Scientist: A phenylalanine in one of the target's loops lies against the starting nanobody's CDR2. The target is an N-acetylmuramoyl-L-alanine amidase from Aneurinibacillus thermoaerophilus, possibly just one domain.

Target sequence: MTREGDTFPELPERVKIANGEKADLFISVHINSATSSSAKGTETYYYTAKSKTYANTVHKYLIQATGFSDRKVKKARFQVIRDTKMPAVLVEIGFITNPSEAKQMADEEFQKRVADALYKGIREFVDQN

Starting nanobody: QVQLVESGGGLVQPGGRLRLSCAASGFTFSDYVAQWYRQSPGTERELVAAISTAGGYIDYGDSVKGRFTISRDNAKTTVYLEMNSLKPEDTATYYCSAVDTIDEYWGRGTQVTVSS

Computed backbone of the complex, before any changes:
Amino acid sequence: MTREGDTFPELPERVKIANGEKADLFISVHINSATSSSAKGTETYYYTAKSKTYANTVHKYLIQATGFSDRKVKKARFQVIRDTKMPAVLVEIGFITNPSEAKQMADEEFQKRVADALYKGIREFVDQN
Amino acid sequence: QVQLVESGGGLVQPGGRLRLSCAASGFTFSDYVAQWYRQSPGTERELVAAISTAGGYIDYGDSVKGRFTISRDNAKTTVYLEMNSLKPEDTATYYCSAVDTIDEYWGRGTQVTVSS
């Protein structure tokens, strides 16, 4: 996905896992920004109680994949994760305003590693719920 | 110990503007999502705006989108709500809130009255 500036389009992303189990899940993937160029790290947001385990599971793999500072899993009343009926998370991979993190997030191998981590988190959650 | 103190409320004419501030103390403010809520008598609290811990993600209630702006200054441990194009329907007590996985802190509120 090619982006202009620091803004991502806000699109609902639904994930369905086939073959013997149907799960309707939602994940929003976002890149963070701050006024300080020293702000850094990976964070994951959820809102509903049913989404807490999903967020924790995804965050575990995401932190390993990014290698960035752990800004933890947090609860937030964001519309994109509040108004969804299925388990829903919003992930902030890293900070576009941090030069080191921005460089890594632009690297193709980093992007593949993050995508693989998100998939592993989703798969683990589905298999255990 | 933990405090969230709102200020900047008052009486304003329709179409006017106000800036609310919420000063946080007694906890690591930068670890918390900050929020503004409002409540009129006889109603439930309504989310006005929310801002992520670093300010990178922002959400607004439908009725205020385009008119209100939330921002935060973590160095000053303060969250702001800039309110423009105020309407009588915006009359409410406005509350500041800070939330993480475990804790949910609330201020005492500040009154905003938009008199037509």
């Amino acid at each position: 996905m090619t982006r202009e500036g620091d803004t991502f389009p806000e699109l609902p992303e639904r994930v369905k896992i086939a073959n013997g189990e149907k799960a309707d899940l939602f994940i929003s993937v976002h890149i963070n920004s701050a006024t300080s160029s020293s702000a850094k790290g990976t964070e994951t947001y959820y809102y509903t109680a049913k989404s807490k385990t999903y967020a924790n599971t995804v965050h575990k793999y995401l932190i390993q994949a990014t290698g960035f500072s752990d800004r933890k899993v947090k609860k937030a009343r964001f519309q994109v994760i509040r108004d969804t009926k299925m388990p829903a998370v919003l992930v902030e991979i890293g900070f576009i305003t941090n030069p080191s993190e921005a460089k890594q997030m632009a690297d193709e191998e980093f992007q593949k590693r993050v995508a693989d981590a998100l998939y592993k988190g989703i798969r683990e959650f589905v298999d255990q719920n | 110990q933990v405090q969230l103190v709102e200020s900047g409320g008052g009486l304003v004419q329709p179409g006017g503007r106000l800036r609310l501030s919420c000063a946080a103390s007694g906890f690591t403010f930068s670890d918390y999502v900050a929020q503004w809520y409002r409540q009129s008598p006889g109603t439930e609290r309504e989310l006005v705006a929310a801002i992520s811990t670093a300010g990178g993600y922002i959400d607004y209630g439908d009725s205020v989108k385009g008119r209100f702006t939330i921002s935060r200054d973590n160095a000053k441990t303060t969250v702001y709500l800039e309110m423009n194009s105020l309407k009588p329907e915006d009359t409410a007590t406005y509350y500041c809130s800070a939330v993480d996985t475990i804790d949910e802190y609330w201020g005492r509120g500040t009154q905003v009255t938009v008199s037509s």

How do they meet?

Colleague: That phenylalanine, Phe78, touches the binder's Ala50, Ser52 and Tyr57, while the neighboring Arg77 hydrogen-bonds to the binder's Tyr37. All structures and binding outcomes here are computed, not measured. Numbering runs sequentially along each chain, without an antibody scheme.

Scientist: The first trial substitutes I58R+V99F in the binder. What happens?

Colleague: Predicted affinity rises sharply, making this the parent, the design that subsequent substitutions build on. In CDR3, Val99 only grazes the target's Lys75, whereas Phe99 lies against Lys75, Ala76 and Arg77. The binder's Gln35 also gains a hydrogen bond to Arg77, and its Thr101 reaches Lys75. Position 58 in CDR2 has no lasting contact either way, so the ring is the likelier cause, though the pairing leaves that unproven.

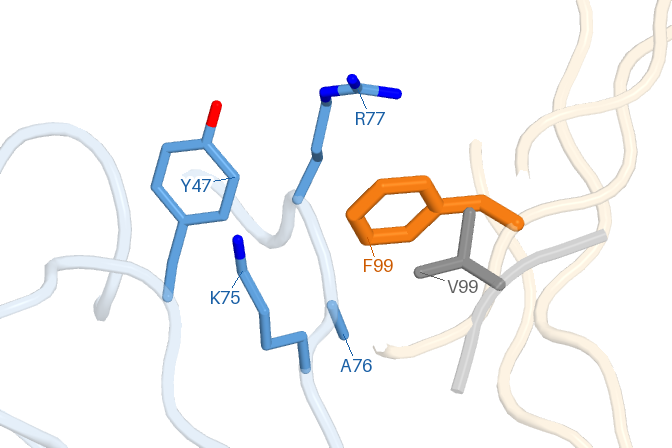
V99F beside the target's Lys75, Ala76 and Arg77, with the old side chain gray, the new one orange and target residues blue. The close-ups each come from a single predicted structure, whose polar contacts are dashed; the description keeps to bonds found in a majority of the models.

Scientist: What about D59H, in CDR2?

Colleague: It is a much poorer predicted binder, and the parent stays. Asp59 rests against the target's Phe78 and Gln79 and hydrogen-bonds to the Gln79 backbone. With histidine, no reliable binding arrangement emerges. The ring may be too bulky, but there are no new contacts to judge from.

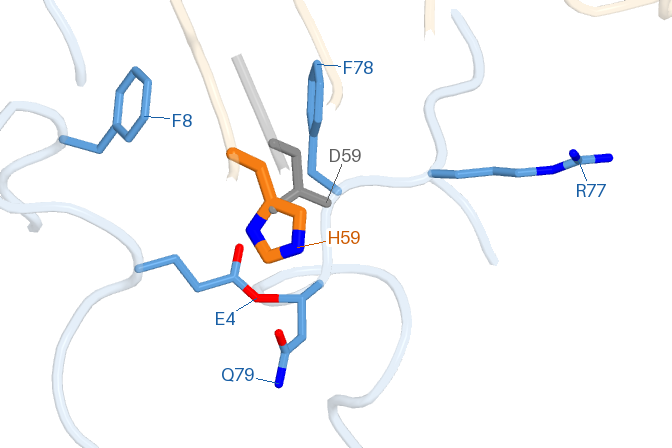
D59H near the target's Arg77, Phe78 and Gln79.

Scientist: And T101D+D103G, both in CDR3?

Colleague: The pair is predicted to be beneficial and is carried forward. Thr101 simply touches the target's Lys75, while Asp101 hydrogen-bonds to its backbone. An acid plausibly suits this lysine-rich strand. Position 103 has no persistent contact before or after, but glycine could alter the loop's flexibility, so neither substitution gets sole credit.

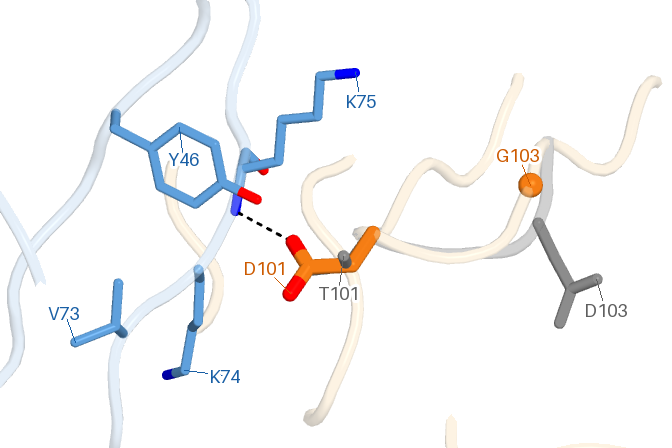
T101D+D103G with the target's Tyr46, Val73, Lys74 and Lys75.

Scientist: How does A54V+F99H fare?

Colleague: It underperforms badly in silico and is dropped. Val54 in CDR2 touches the target's Phe95, as alanine does. His99 keeps Ala76 and Arg77 and hydrogen-bonds to the Arg77 backbone, but loses Lys75. The binder's Thr53 also loses its hydrogen bond to the target's Lys74. A smaller, more polar ring at 99 or crowding at 54 could be responsible.

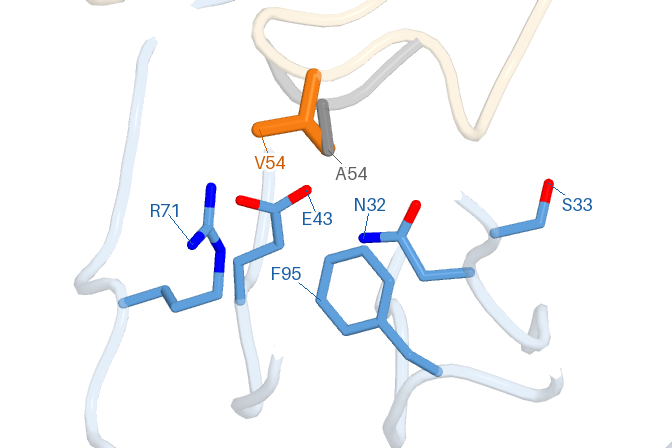
A54V near the target's Asn32, Arg71 and Phe95.

Scientist: What does S52A+A54S do in CDR2?

Colleague: Predicted affinity falls steeply, so the parent is unchanged. Ala52 keeps serine's contacts with the target's Tyr45 and Phe78. Ser54 still touches Phe95 and adds a hydrogen bond to the target's Asn32. These contacts don't explain the decline.

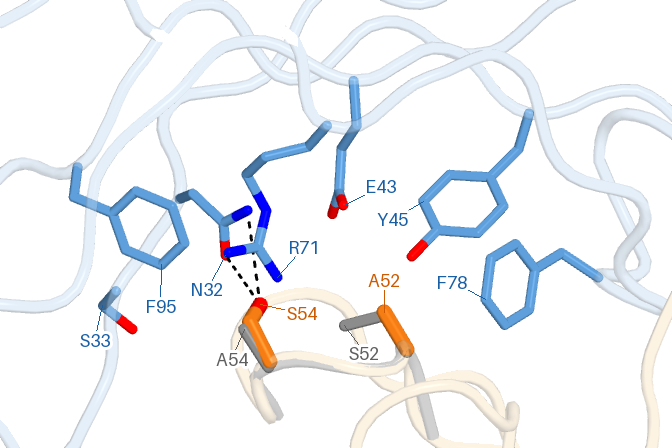
S52A+A54S among the target's Asn32, Tyr45, Phe78 and Phe95.

Scientist: What about D59E?

Colleague: It is predicted to be strongly deleterious and is set aside. Glutamate retains aspartate's contacts with the target's Phe78 and Gln79 and adds a hydrogen bond to the Val80 backbone. The charge is the same, so the extra length may be awkward to accommodate despite that bond.

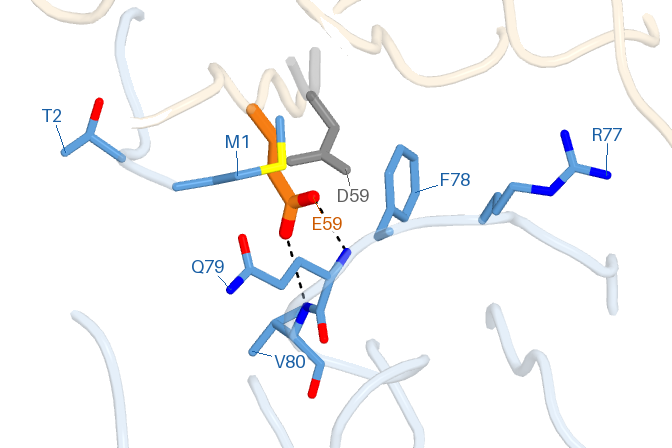
D59E beside the target's Phe78, Gln79 and Val80.

Scientist: And D59S?

Colleague: This one outperforms the parent in silico and replaces it. Serine gives up packing against the target's Gln79 but keeps the backbone hydrogen bond and the Phe78 contact. The binder's framework joins in: Leu47 touches the target's Arg77, and Asp62 and Lys65 hydrogen-bond to Gln79. A small, neutral side chain may let the framework settle closer, which would also fit the histidine and glutamate results.

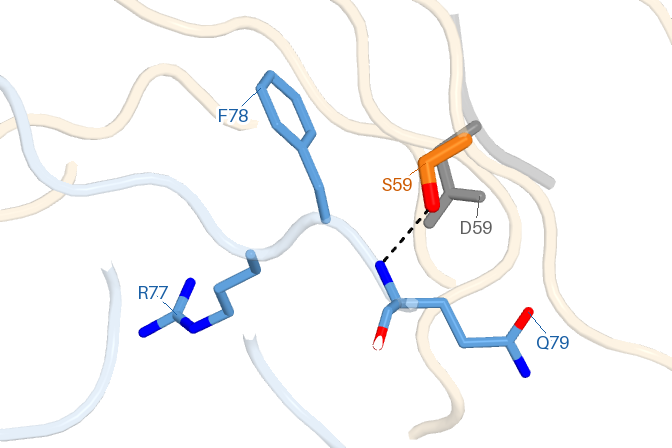
D59S with the target's Arg77, Phe78 and Gln79.

Scientist: What comes of T53A, in CDR2?

Colleague: Predicted affinity is far lower, and threonine stays. Thr53 hydrogen-bonds to the target's Tyr45, Arg71 and Lys74. Alanine retains only a backbone hydrogen bond to Tyr45 and some packing against Lys74. The hydroxyl, able both to donate and to accept hydrogen bonds, seems well matched to this polar cluster.

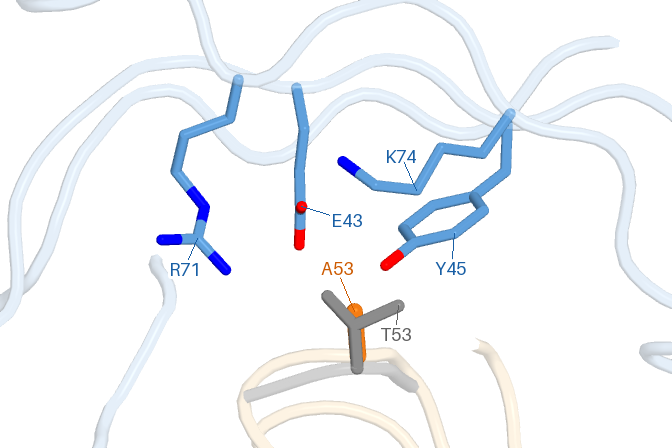
T53A among the target's Glu43, Tyr45, Arg71 and Lys74.

Scientist: How about F99L+D101G?

Colleague: That makes a much poorer predicted binder, which is not kept. Leucine reaches the same target residues as phenylalanine: Lys75, Ala76 and Arg77. Gly101 loses aspartate's hydrogen bond to the Lys75 backbone and merely brushes Lys75 and the target's Tyr46. The missing bond is the visible cost, though losing the flat ring may matter too.

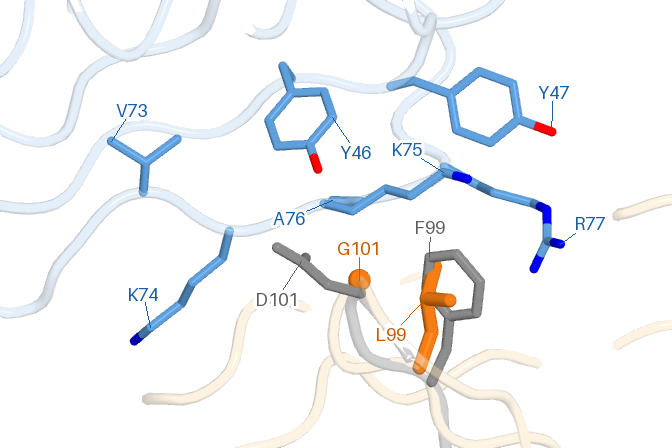
F99L+D101G along the target's Tyr46, Lys75, Ala76 and Arg77.

Scientist: And F99A by itself?

Colleague: Predicted affinity falls, so Phe99 remains. Alanine has no lasting contact where the ring covers the target's Lys75 through Arg77, and the binder's Gln35 loses its hydrogen bond to Arg77. This isolates a contribution from Phe99, which probably both packs there and helps position the arginine.

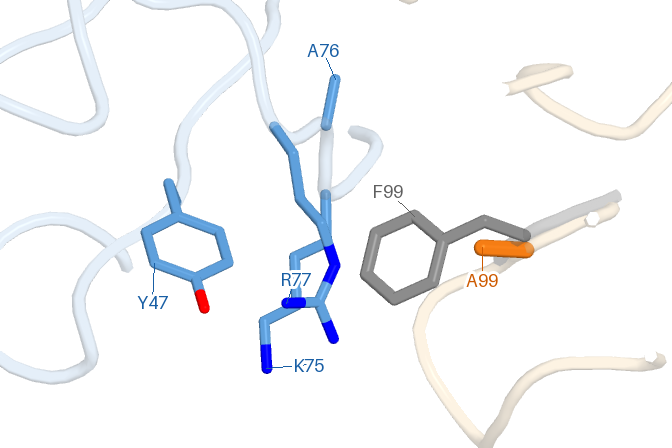
F99A facing the target's Lys75, Ala76 and Arg77.

Scientist: What happens with S59D+F99I?

Colleague: The combination is predicted to be highly deleterious and is discarded. Asp59 keeps serine's direct contacts, but Ile99 touches only the target's Lys75. The binder's Gln35 and Leu47 lose their links to Arg77, and Asp62 loses its bond to Gln79. Both substitutions may contribute, since one undoes D59S and the other covers less surface than phenylalanine.

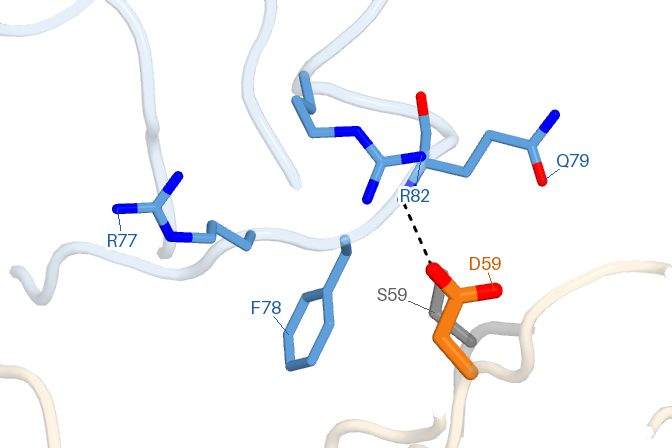
S59D near the target's Arg77, Phe78, Gln79 and Arg82.

Scientist: What about E104D, in CDR3?

Colleague: It is predicted to be neutral, and the parent keeps Glu104. Either acid forms a salt bridge with the target's Arg77, suggesting that this position tolerates a shorter side chain while the charge remains.

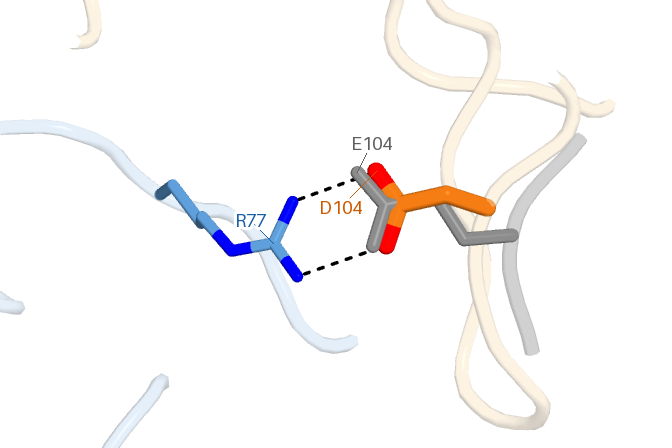
E104D beside the target's Arg77.

Scientist: And Q35E+E104Y?

Colleague: Predicted affinity drops a long way, and neither is adopted. In CDR1, Glu35 touches the target's Arg77 without glutamine's hydrogen bond, while Tyr104 trades the salt bridge for packing. Placing an acid elsewhere near the arginine apparently doesn't compensate for those losses, although the two effects can't be separated.

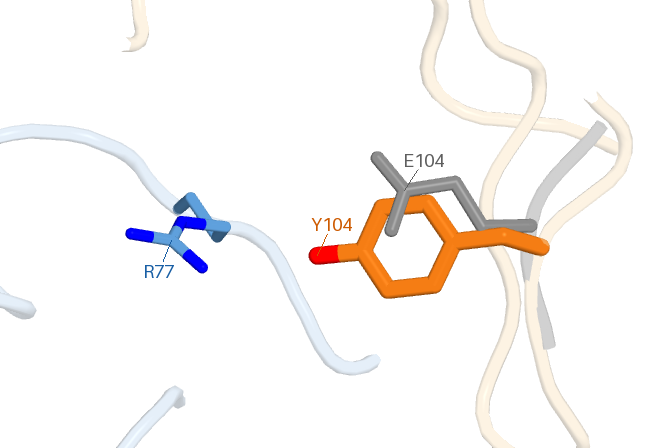
E104Y beside the target's Arg77.

Scientist: How does A50I+T53V do in CDR2?

Colleague: In silico it underperforms by a wide margin, leaving the parent in place. Ile50 adds the target's Arg77 to alanine's Phe78 contact, while the binder's Leu47 loses Arg77. Valine is shaped like threonine but lacks the hydroxyl, and like Ala53 it keeps just the backbone bond to the target's Tyr45 and packing on Lys74. That supports a role for the hydroxyl, though Ile50 could also be intruding.

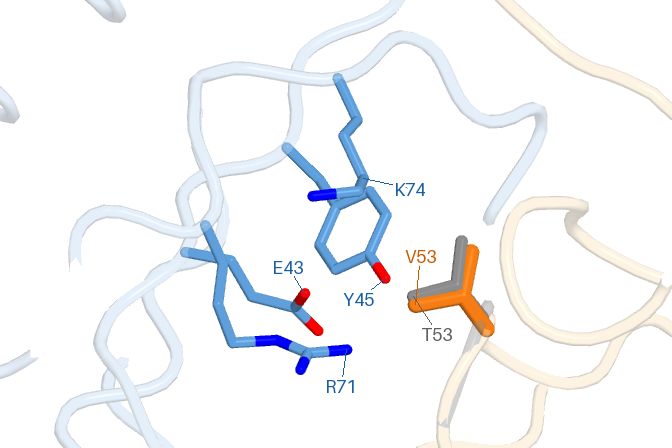
T53V among the target's Glu43, Tyr45, Arg71 and Lys74.

Scientist: What about A54F+F99M?

Colleague: Predicted affinity is much lower, so the pair is left behind. Phe54 extends beyond the target's Phe95 to Ala34, Ala39 and Arg71, and Met99 keeps phenylalanine's partners. However, the binder's Thr53 loses its hydrogen bond to Lys74, and Asp101 loses its bond to the Lys75 backbone. The added bulk may shift the binder, or flexible methionine may be a poor stand-in for a ring.

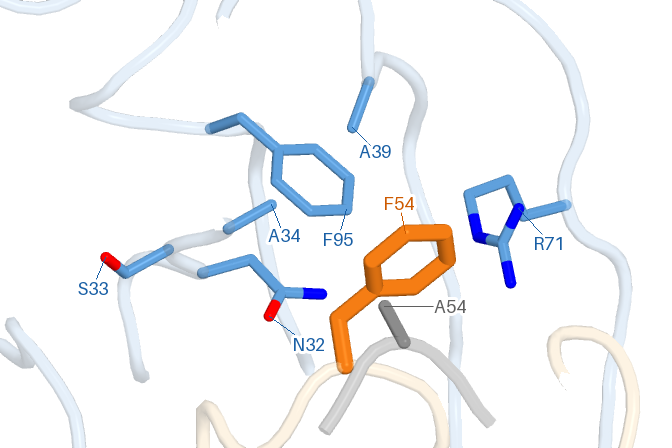
A54F near the target's Ala34, Ala39, Arg71 and Phe95.

Scientist: Where does that leave the design?

Colleague: The best overall carries I58R+D59S+V99F+T101D+D103G. It is a far better predicted binder than the start, with a confidently modelled interface.

Final nanobody: QVQLVESGGGLVQPGGRLRLSCAASGFTFSDYVAQWYRQSPGTERELVAAISTAGGYRSYGDSVKGRFTISRDNAKTTVYLEMNSLKPEDTATYYCSAFDDIGEYWGRGTQVTVSS

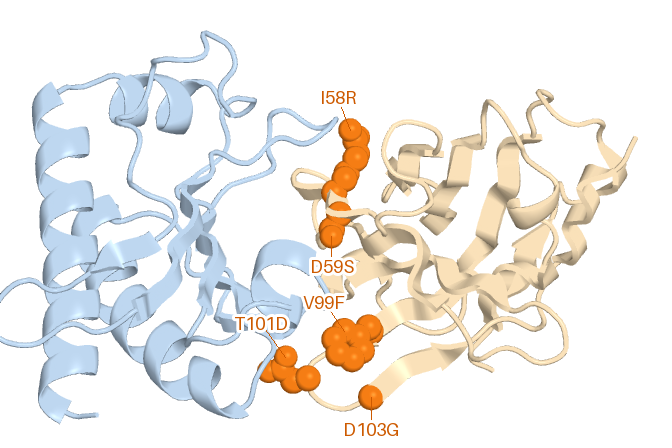
The final complex, with the target pale blue, the binder pale orange and side chains that differ from the start as orange spheres.

Scientist: What does this target want from a binder?

Colleague: The predictions favor close coverage of the target's Lys75 through Gln79. On the binder, that means phenylalanine at 99, with Gln35 and Tyr37 hydrogen-bonding to Arg77 and either acid at 104 for the salt bridge. Asp101 reaches the Lys75 backbone, though its contribution is never isolated.

In CDR2, they favor threonine's hydroxyl at 53 for the target's Tyr45, Arg71 and Lys74, and a small serine at 59, with the framework engaging Gln79. The binder's Ala50, Ser52 and Tyr57 surround Phe78, and Ala54 meets Phe95. Replacements at 50, 52 and 54 fare poorly, but appear only in pairs.

The predictions argue against bulk at 59, losing the hydroxyl at 53, shrinking 99 and disrupting the polar contacts to Arg77. An added contact alone is no assurance of higher predicted affinity.